# An antibody against a basic patch on a nucleotidyltransferase domain

A tryptophan sat on a helix with arginines on either side, a broad aromatic ring amid positive charges. It belonged to our target, the LicD/FKTN/FKRP nucleotidyltransferase domain-containing protein of Dibothriocephalus latus. The binder was an antibody Fv.

Target: MGAPGTNQMPWEPQHSARQMRTQWQLFSIFEDVMEELHLSDKWMIWGGSLVGSFRHHDNIPWDDDLDILVDSKVRRKLWRKMRKLAPEIIIRANGRRDKIHAKLIEPSNTLRDVEGSRQLHPYGYGWPFLDIGYYSTNATHLQELA

Starting antibody: VH: QVQLVQSGAEVKKPGSSVKVSCKASGGSISEDPLSWVRQAPGQGLEWMGWIVPLFGVDNYAQKFQGRVIITADESSNTAYMELNSLKSEDTAVYYCAKNEDDEDADPLDFSNILGEIWGQGTMVTVSS VL: DIVLTQTPLSLPVSLGDQASISCRSSQSVVDSNGDDLLHWYLQKPGQSPKLLIYKASNRASGVPDRFSGSGSGTDFTLKISRVEAEDLGVYFCSQLTNSGTITFGAGTKLELK

The two are predicted to dock like this:
């Protein structure tokens, strides 16, 4: 039983709040970059999710079922812009996908709930991140590149 | 039109290292795969590896893994190939090669890696 | 690794002859899009290689129509309908794997009889 005057729910860790803020900021920056490049019609959220519905709830817009897919023809244009945002926003290639993450948290900062991305070992990128997949189109079908 | 100009010929002793440069003009060195290929006198072509500097990715032929380092300096628009622990069988002409720029191509779609543009070649002679 | 076997290694011709060069791959060179990732280069004496044919049958820019490529899967052929003096040199096939590795055939020297 909690003490009077405290309604803290100990099962919701503080680090998840700032980690989710970081991820939301990454998506907002990605969306702004694509709009600035006039590429708003060259990306989509994969998995059938309704982005507008998630926005209206102030809830987490992200879950494991959502990927961002970008037209493979504009990958170079995205990278040109994203590279200039380092070190505050970092883009890394990981096979046929890209990881966009925030400024890396100093290794000496061991706090759990910190804004930014923490280096994932043994990987070459940090978490939280946006996971960017690429698709191609031809006269007959849409296909995510493997 | 992209052009690739390489550094001049070099004579090296066994056990030393060589670093050959490849400067691009009329296009970027950083945004598409740039390959290094060598040819020993009177012999065929041998691929050594490629790099795509913008994306921070590379690929090396197994034969050269651990001995070759391919790098780029984006500010000077120049790629480099460094080959270590030289032996007499490393005597060859070394070429850099890349595609013409294609803004719409995914540079990490490997089906698009071709050698449309070649540097003039750099003779490296390894002799004692 | 994929091995490319070119035959013949030396092809003596007279000017005006037809010429045919074979490249056989130890494994299929077809990618996930159905393209044969097999290319042909010409290296003239003292020069860098130049791309002639890409993806088995497509002529590179500026390549005369007397050059044609054919084949699929593992067996590929480069043909020259009427050999000219400027066509002399060494012809290489090359392939590119889905993992981005590249290999070359040993070359076919096209030379005057």
């Amino acid at each position: 039983m909690g003490a009077p005057g405290t309604n803290q729910m100990p099962w919701e860790p503080q680090h998840s709040a700032r980690q989710m803020r970081t991820q939301w900021q990454l998506f907002s920056i990605f969306e702004d970059v694509m709009e600035e490049l006039h590429l708003s019609d060259k990306w989509m959220i994969w998995g059938g999710s309704l982005v507008g519905s998630f926005r209206h709830h102030d809830n987490i817009p992200w879950d494991d079922d959502l990927d961002i897919l970008v037209d493979s023809k504009v990958r170079r244009k995205l990278w040109r812009k994203m590279r200039k945002l380092a070190p505050e926003i970092i883009i890394r290639a990981n096979g046929r996908r890209d990881k966009i993450h925030a400024k890396l948290i100093e290794p000496s900062n061991t706090l759990r709930d910190v804004e930014g991305s923490r280096q994932l070992h043994p990987y070459g990128y940090g978490w939280p991140f946006l996971d960017i997949g690429y698709y191609s189109t031809n006269a007959t079908h849409l296909q995510e590149l493997a | 039109q992209v052009q690739l100009v390489q550094s001049g010929a070099e004579v090296k002793k066994p056990g030393s290292s060589v670093k050959v440069s490849c400067k691009a003009s009329g296009g970027s060195i950083s945004e598409d795969p740039l390959s290094w290929v060598r040819q020993a006198p009177g012999q065929g072509l041998e691929w050594m590896g490629w790099i795509v500097p913008l994306f921070g990715v590379d690929n090396y032929a197994q034969k050269f893994q651990g001995r070759v380092i391919i790098t780029a300096d984006e500010s000077s628009n120049t790629a480099y190939m460094e080959l270590n622990s030289l032996k007499s069988e490393d005597t060859a002409v070394y070429y850099c090669a890349k595609n013409e720029d294609d803004e719409d191509a995914d540079p990490l779609d490997f089906s698009n890696i071709l050698g449309e543009i070649w540097g003039q070649g750099t003779m490296v002679t390894v002799s004692s | 690794d994929i091995v490319l076997t070119q035959t013949p290694l030396s092809l003596p011709v007279s000017l005006g002859d037809q010429a045919s060069i074979s490249c056989r791959s130890s494994q299929s060179v077809v990618d996930s899009n159905g393209d044969d990732l097999l290319h042909w280069y010409l290296q003239k004496p003292g020069q860098s290689p130049k791309l002639l044919i890409y993806k088995a049958s497509n002529r590179a820019s500026g390549v005369p129509d007397r050059f044609s490529g054919s084949g699929s899967g593992t067996d590929f052929t480069l043909k020259i309908s009427r050999v000219e003096a400027e066509d002399l040199g060494v012809y290489f096939c090359s392939q590119l794997t889905n993992s981005g590795t590249i290999t070359f055939g040993a070359g076919t020297k096209l030379e005057l009889k």

Every structure and binding effect described here was predicted by computation, not measured. H: and L: mark the antibody's heavy and light chains, unprefixed residues are the target's, and numbering is sequential along each chain.

At the start, H:Leu54 and H:Phe55 of CDR-H2 rested against that tryptophan, Trp79. In CDR-H1, H:Glu31 and H:Asp32 paired with Arg76, while CDR-H3 ran past Arg75, Arg76 and Arg80.

## The helix and the heavy-chain loops

We began with H:Glu31 to Met, which was predicted to make the antibody bind worse than its parent, meaning the best design so far. Methionine kept the backbone hydrogen bond to Arg76 and reached Trp79, but gave up salt bridges to Arg76 and Arg80, and the pose shifted. Between two arginines, charge seemed worth more than extra hydrophobic contact.

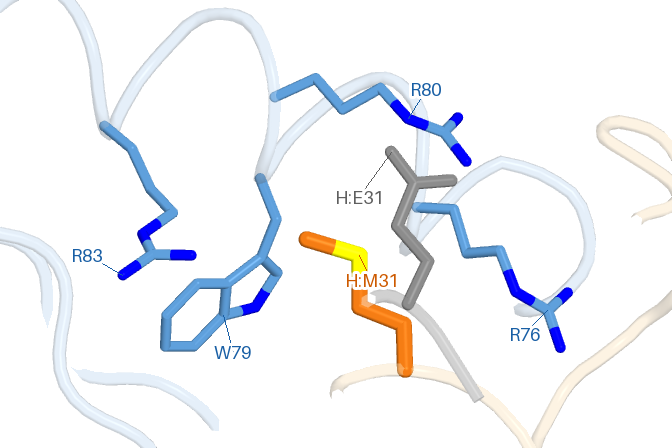
H:Glu31 to Met, with the old side chain gray, the new one orange, and target residues Arg76, Trp79, Arg80 and Arg83 blue. Only one of the repeated predictions is pictured each time, with dashes for its possible hydrogen bonds; the text goes by what most predictions agree on, which may be fewer bonds.

The next variant, combining H:Leu54 to Ile, H:Asp106 to Ser and H:Phe110 to Tyr, greatly underperformed the parent in modelled binding. The leucine had lain against Trp79 and Arg83, the aspartate had paired with Arg75, and the phenylalanine had grazed Arg96. Losing the charge may have mattered, but no reliable pose emerged to tell us.

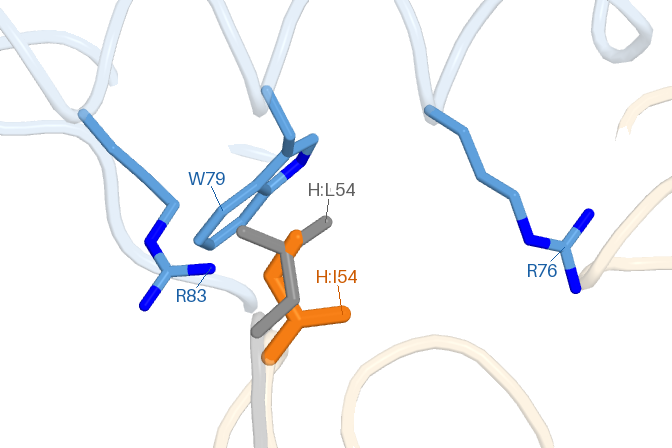
H:Leu54 to Ile, beside Arg76, Trp79 and Arg83.

Together, H:Asp32 to Asn, H:Leu54 to Phe and H:Phe55 to His left the antibody about as potent a binder as the parent, by prediction. Asparagine reduced the Arg76 salt bridge to a hydrogen bond, and histidine kept Trp79 but lost Arg75. The new phenylalanine preserved leucine's packing and added a backbone hydrogen bond to Arg83. Gains and losses may have cancelled, and the parent stayed.

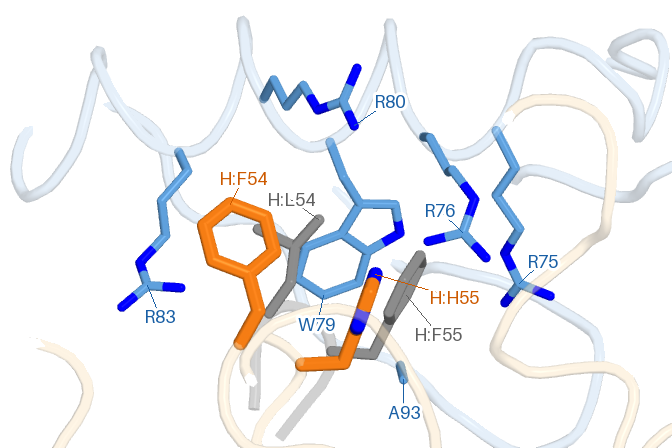
H:Leu54 to Phe and H:Phe55 to His, with Arg75, Trp79 and Arg83.

With H:Phe55 to Tyr, the antibody was expected to bind more readily, and this variant became the parent. Either ring lay against Arg75 and Trp79, so the contact changes were elsewhere. In CDR-H3, H:Pro107 gained Arg75, H:Leu108 packed against Arg96, and H:Asp106 traded its Arg75 salt bridge for a hydrogen bond to Ser72. The contacts revealed no direct role for the added hydroxyl.

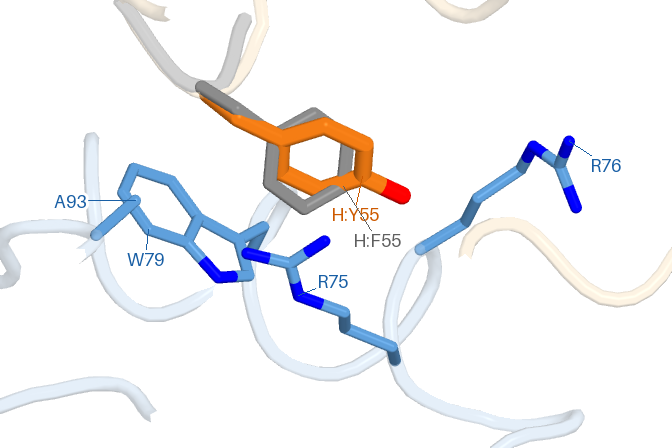
H:Phe55 to Tyr, among Arg75, Arg76, Trp79 and Ala93.

After H:Tyr55 to Ala, H:Glu103 to Gln and H:Leu108 to Trp, computed binding was sharply reduced. Alanine scarcely reached Trp79, and glutamine lost the salt bridge to Arg80. The new tryptophan met Arg75, Trp79 and Ala93 but abandoned leucine's contacts with Arg96, Tyr134 and Leu145. Any of these could have contributed.

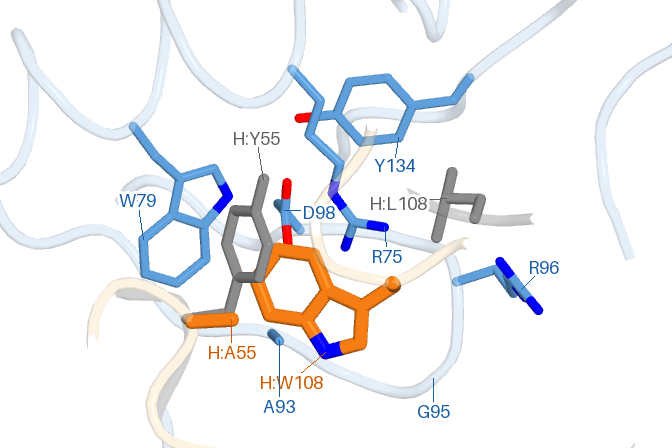
H:Leu108 to Trp and H:Tyr55 to Ala, with Arg75, Trp79, Ala93 and Arg96.

The predicted grip of the H:Pro53 to Ala variant loosened. Neither residue touched the target steadily, yet H:Tyr55 and H:Pro107 both lost Arg75, even as CDR-H3 picked up contacts with Lys73 and Lys77. Proline's rigid ring may have helped position its neighbours in this particular parent.

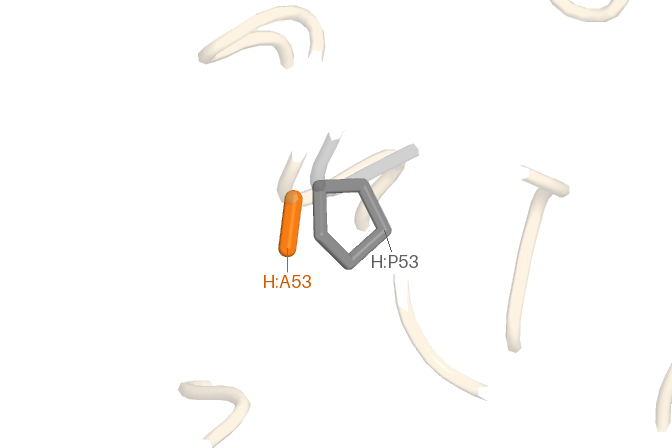
H:Pro53 to Ala, with no target residue near enough to draw.

## Around Arg76 and Trp79

The next step brought H:Glu31 to Gln, H:Asp32 to Tyr and H:Pro107 to Tyr, which made modelled binding worse. Glutamine stayed against Arg76 but lost the bridge to Arg80, and H:Tyr32 merely brushed Arg76, its predecessor's salt-bridge partner. H:Tyr107 kept Arg75 but let go of Arg76. Removing two acids plausibly left the arginines poorly matched.

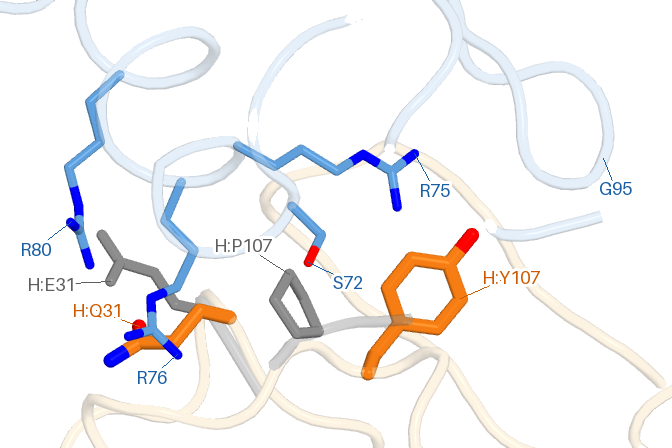
H:Pro107 to Tyr and H:Glu31 to Gln, with Arg75, Arg76 and Arg80.

A variant carrying H:Leu54 to Trp, H:Tyr55 to Gln and H:Pro107 to Thr fell far behind the parent in predicted binding. Between them, the old residues had covered Arg75, Arg76, Trp79 and Arg83. The new complex could not be placed with confidence, so disrupted packing remained only a guess.

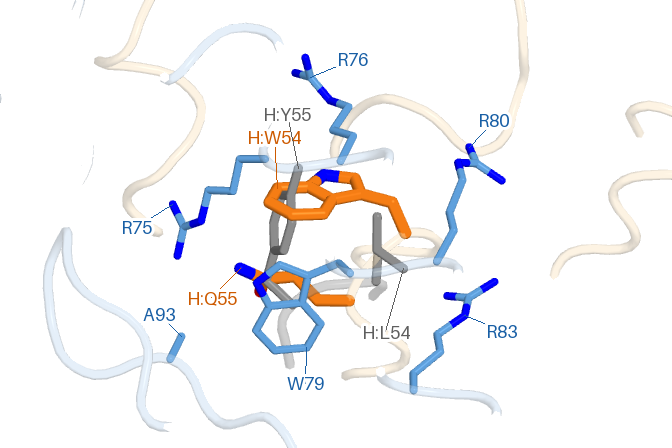
H:Leu54 to Trp and H:Tyr55 to Gln, with Arg75, Trp79 and Arg83.

H:Glu31 to Lys rendered the antibody a far less potent binder in the computation. Glutamate had leaned on Arg76 and paired with Arg80, whereas lysine yielded no dependable pose. Recall that neutral methionine had cost less in the earlier parent. Reversing the charge probably added repulsion to the loss of attraction.

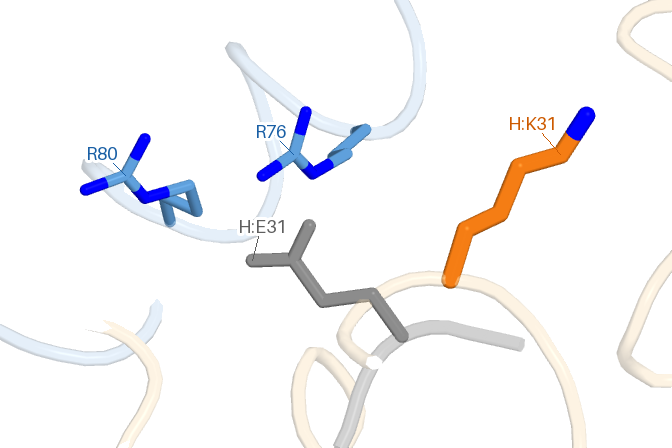
H:Glu31 to Lys, beside Arg76 and Arg80.

Given H:Glu31 to Trp, H:Tyr55 to Glu and H:Asp104 to Glu, the antibody was expected to bind much less readily. Its position on the target became uncertain. H:Asp104 had held no stable contact, so the likelier causes were losing the acid at Arg80 and the ring at Trp79.

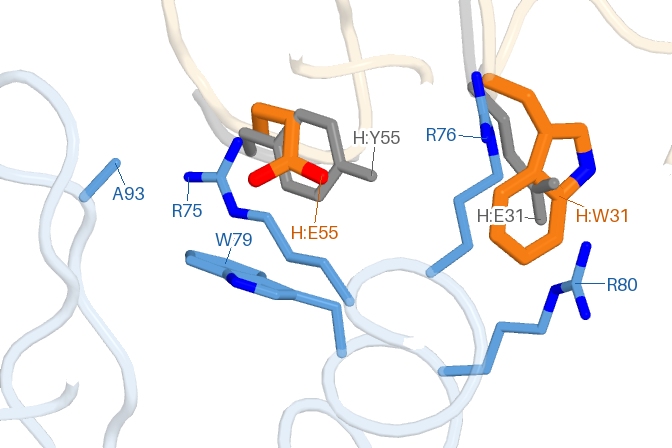
H:Tyr55 to Glu and H:Glu31 to Trp, overlaid on the parent's pose near Arg76, Trp79 and Arg80.

After H:Glu31 to Ser, H:Leu54 to Lys and H:Leu108 to Met, predicted binding dropped steeply, again without a trustworthy pose. These mutations removed a partner for Arg80, put a positive charge where leucine had met Arg83, and altered the side chain against Tyr134 and Leu145. Their effects could not be separated.

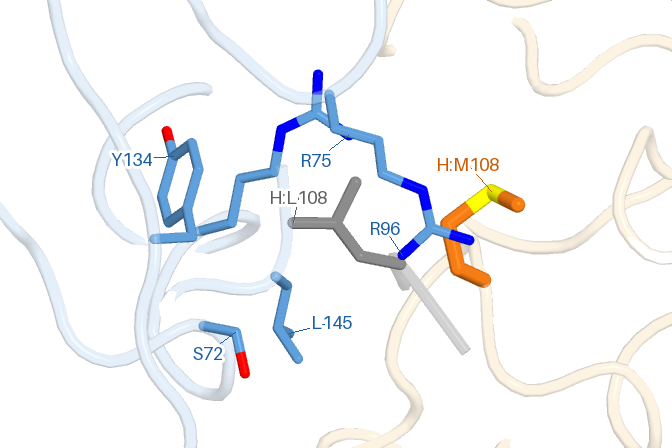
H:Leu108 to Met, overlaid on the parent's pose near Arg75, Arg96, Tyr134 and Leu145.

With H:Leu54 to Asp, H:Asp106 to Glu and H:Leu108 to Thr, the modelled grip loosened greatly. Yet the new aspartate formed a salt bridge with Arg83, the glutamate formed one with Arg75, and threonine hydrogen-bonded to Arg75. What had gone was the packing of both leucines, against Trp79, Tyr134 and Leu145 among others. Polar contacts apparently could not replace that hydrophobic surface.

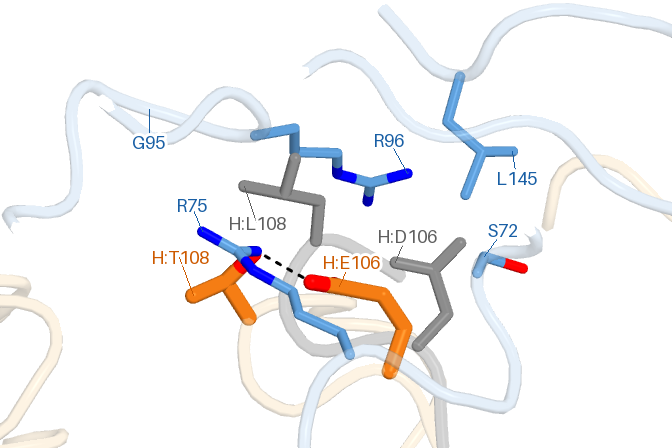
H:Leu108 to Thr and H:Asp106 to Glu near Ser72, Arg75 and Arg96, with the parent overlaid on the new pose.

## CDR-H2 and the edges of the interface

H:Val52 to Leu, H:Leu54 to Phe and L:Asn98 to Leu were predicted to make the antibody bind better, and all three passed into a new parent. Only position 54 touched the target consistently. Phenylalanine kept Trp79 and Arg83, exchanged Arg76 for Arg80, and added a backbone hydrogen bond to Arg83, while H:Tyr55 lost Arg75. A flat ring suits both tryptophan and arginine, making this a plausible explanation, though the mutation was never tried alone.

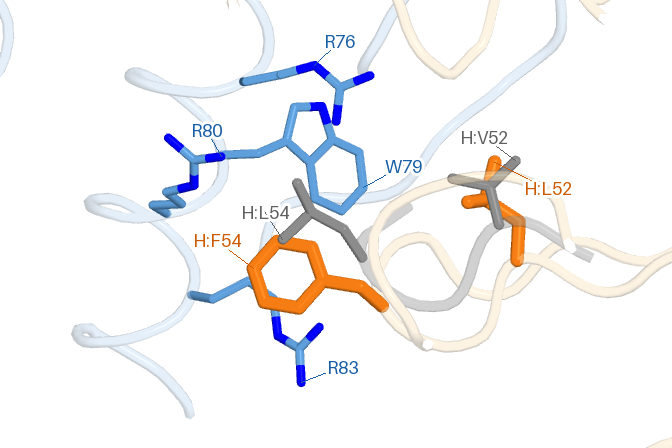
H:Leu54 to Phe and H:Val52 to Leu, with Arg76, Trp79, Arg80 and Arg83.

The H:Glu116 to Asp variant paralleled that parent in computed binding and was not kept. The mutation shortened a side chain without changing its charge, and neither version made lasting contact with the target.

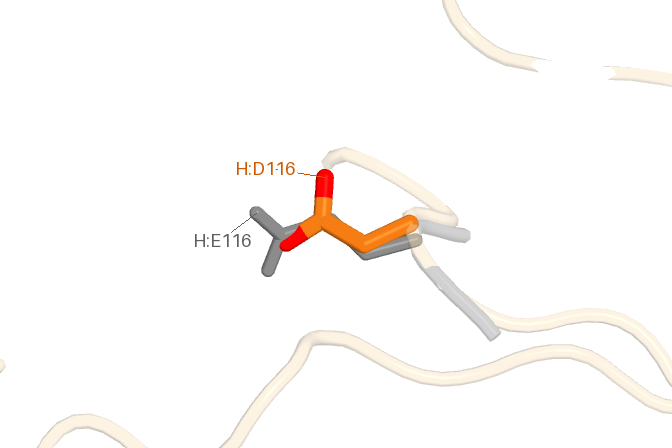
H:Glu116 to Asp, with no target residue within drawing distance.

H:Pro53 to Ala, H:Phe110 to Leu and L:Asn33 to Asp left predicted potency about equal, so the parent stood. Neither heavy-chain position engaged the target steadily, and the light-chain residue only skimmed Asn138 before and after. Notice that the earlier cost of losing the proline did not show here, perhaps because of the altered CDR-H2 or the accompanying mutations.

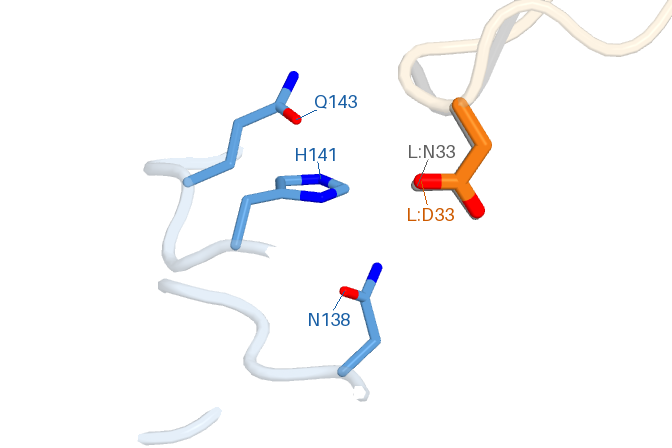
L:Asn33 to Asp, near Asn138, His141 and Gln143.

Bearing H:Tyr55 to Asp, H:Asp104 to Glu and H:Asp106 to Ile, the antibody was expected to bind far less readily. The original residues had met Trp79, Lys73 and Arg75, respectively. No credible pose remained to inspect, but removing both an aromatic contact and the Arg75 salt bridge was a likely cause.

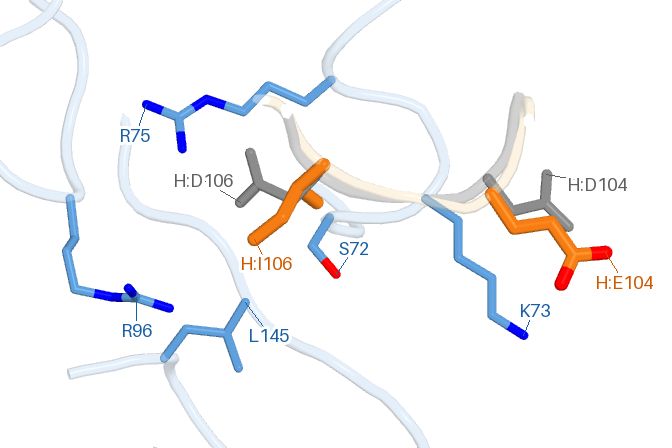
H:Asp106 to Ile and H:Asp104 to Glu, overlaid on the parent's pose near Ser72, Lys73 and Arg75.

## The whole interface

The best design carried H:Val52 to Leu, H:Leu54 to Phe, H:Phe55 to Tyr and L:Asn98 to Leu. It was predicted to bind better than the start, with moderate confidence in its interface.

Final antibody: VH: QVQLVQSGAEVKKPGSSVKVSCKASGGSISEDPLSWVRQAPGQGLEWMGWILPFYGVDNYAQKFQGRVIITADESSNTAYMELNSLKSEDTAVYYCAKNEDDEDADPLDFSNILGEIWGQGTMVTVSS VL: DIVLTQTPLSLPVSLGDQASISCRSSQSVVDSNGDDLLHWYLQKPGQSPKLLIYKASNRASGVPDRFSGSGSGTDFTLKISRVEAEDLGVYFCSQLTLSGTITFGAGTKLELK

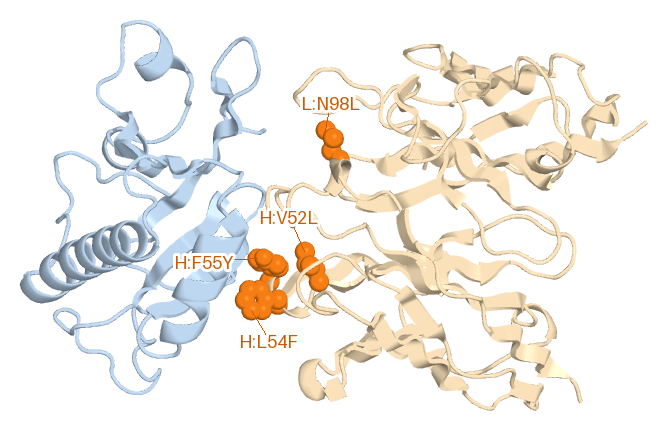
The final complex, with the target pale blue, the antibody pale orange and the mutated side chains as orange spheres.

So what did this target want? The predictions favored acids facing its arginines, most clearly H:Glu31 at Arg80. H:Asp32, H:Glu103 and H:Asp106 fitted the same pattern, though they were changed only in combinations. Around Trp79, the predictions favored rings and hydrophobic packing: phenylalanine at H:54, tyrosine at H:55 and leucine at H:108. They disfavored a neutral or positive residue at H:31, and combinations that put a charge at H:54, removed the ring at H:55 or replaced H:Leu108. Even on so basic a surface, the favored arrangement was a hydrophobic centre with the acids around it.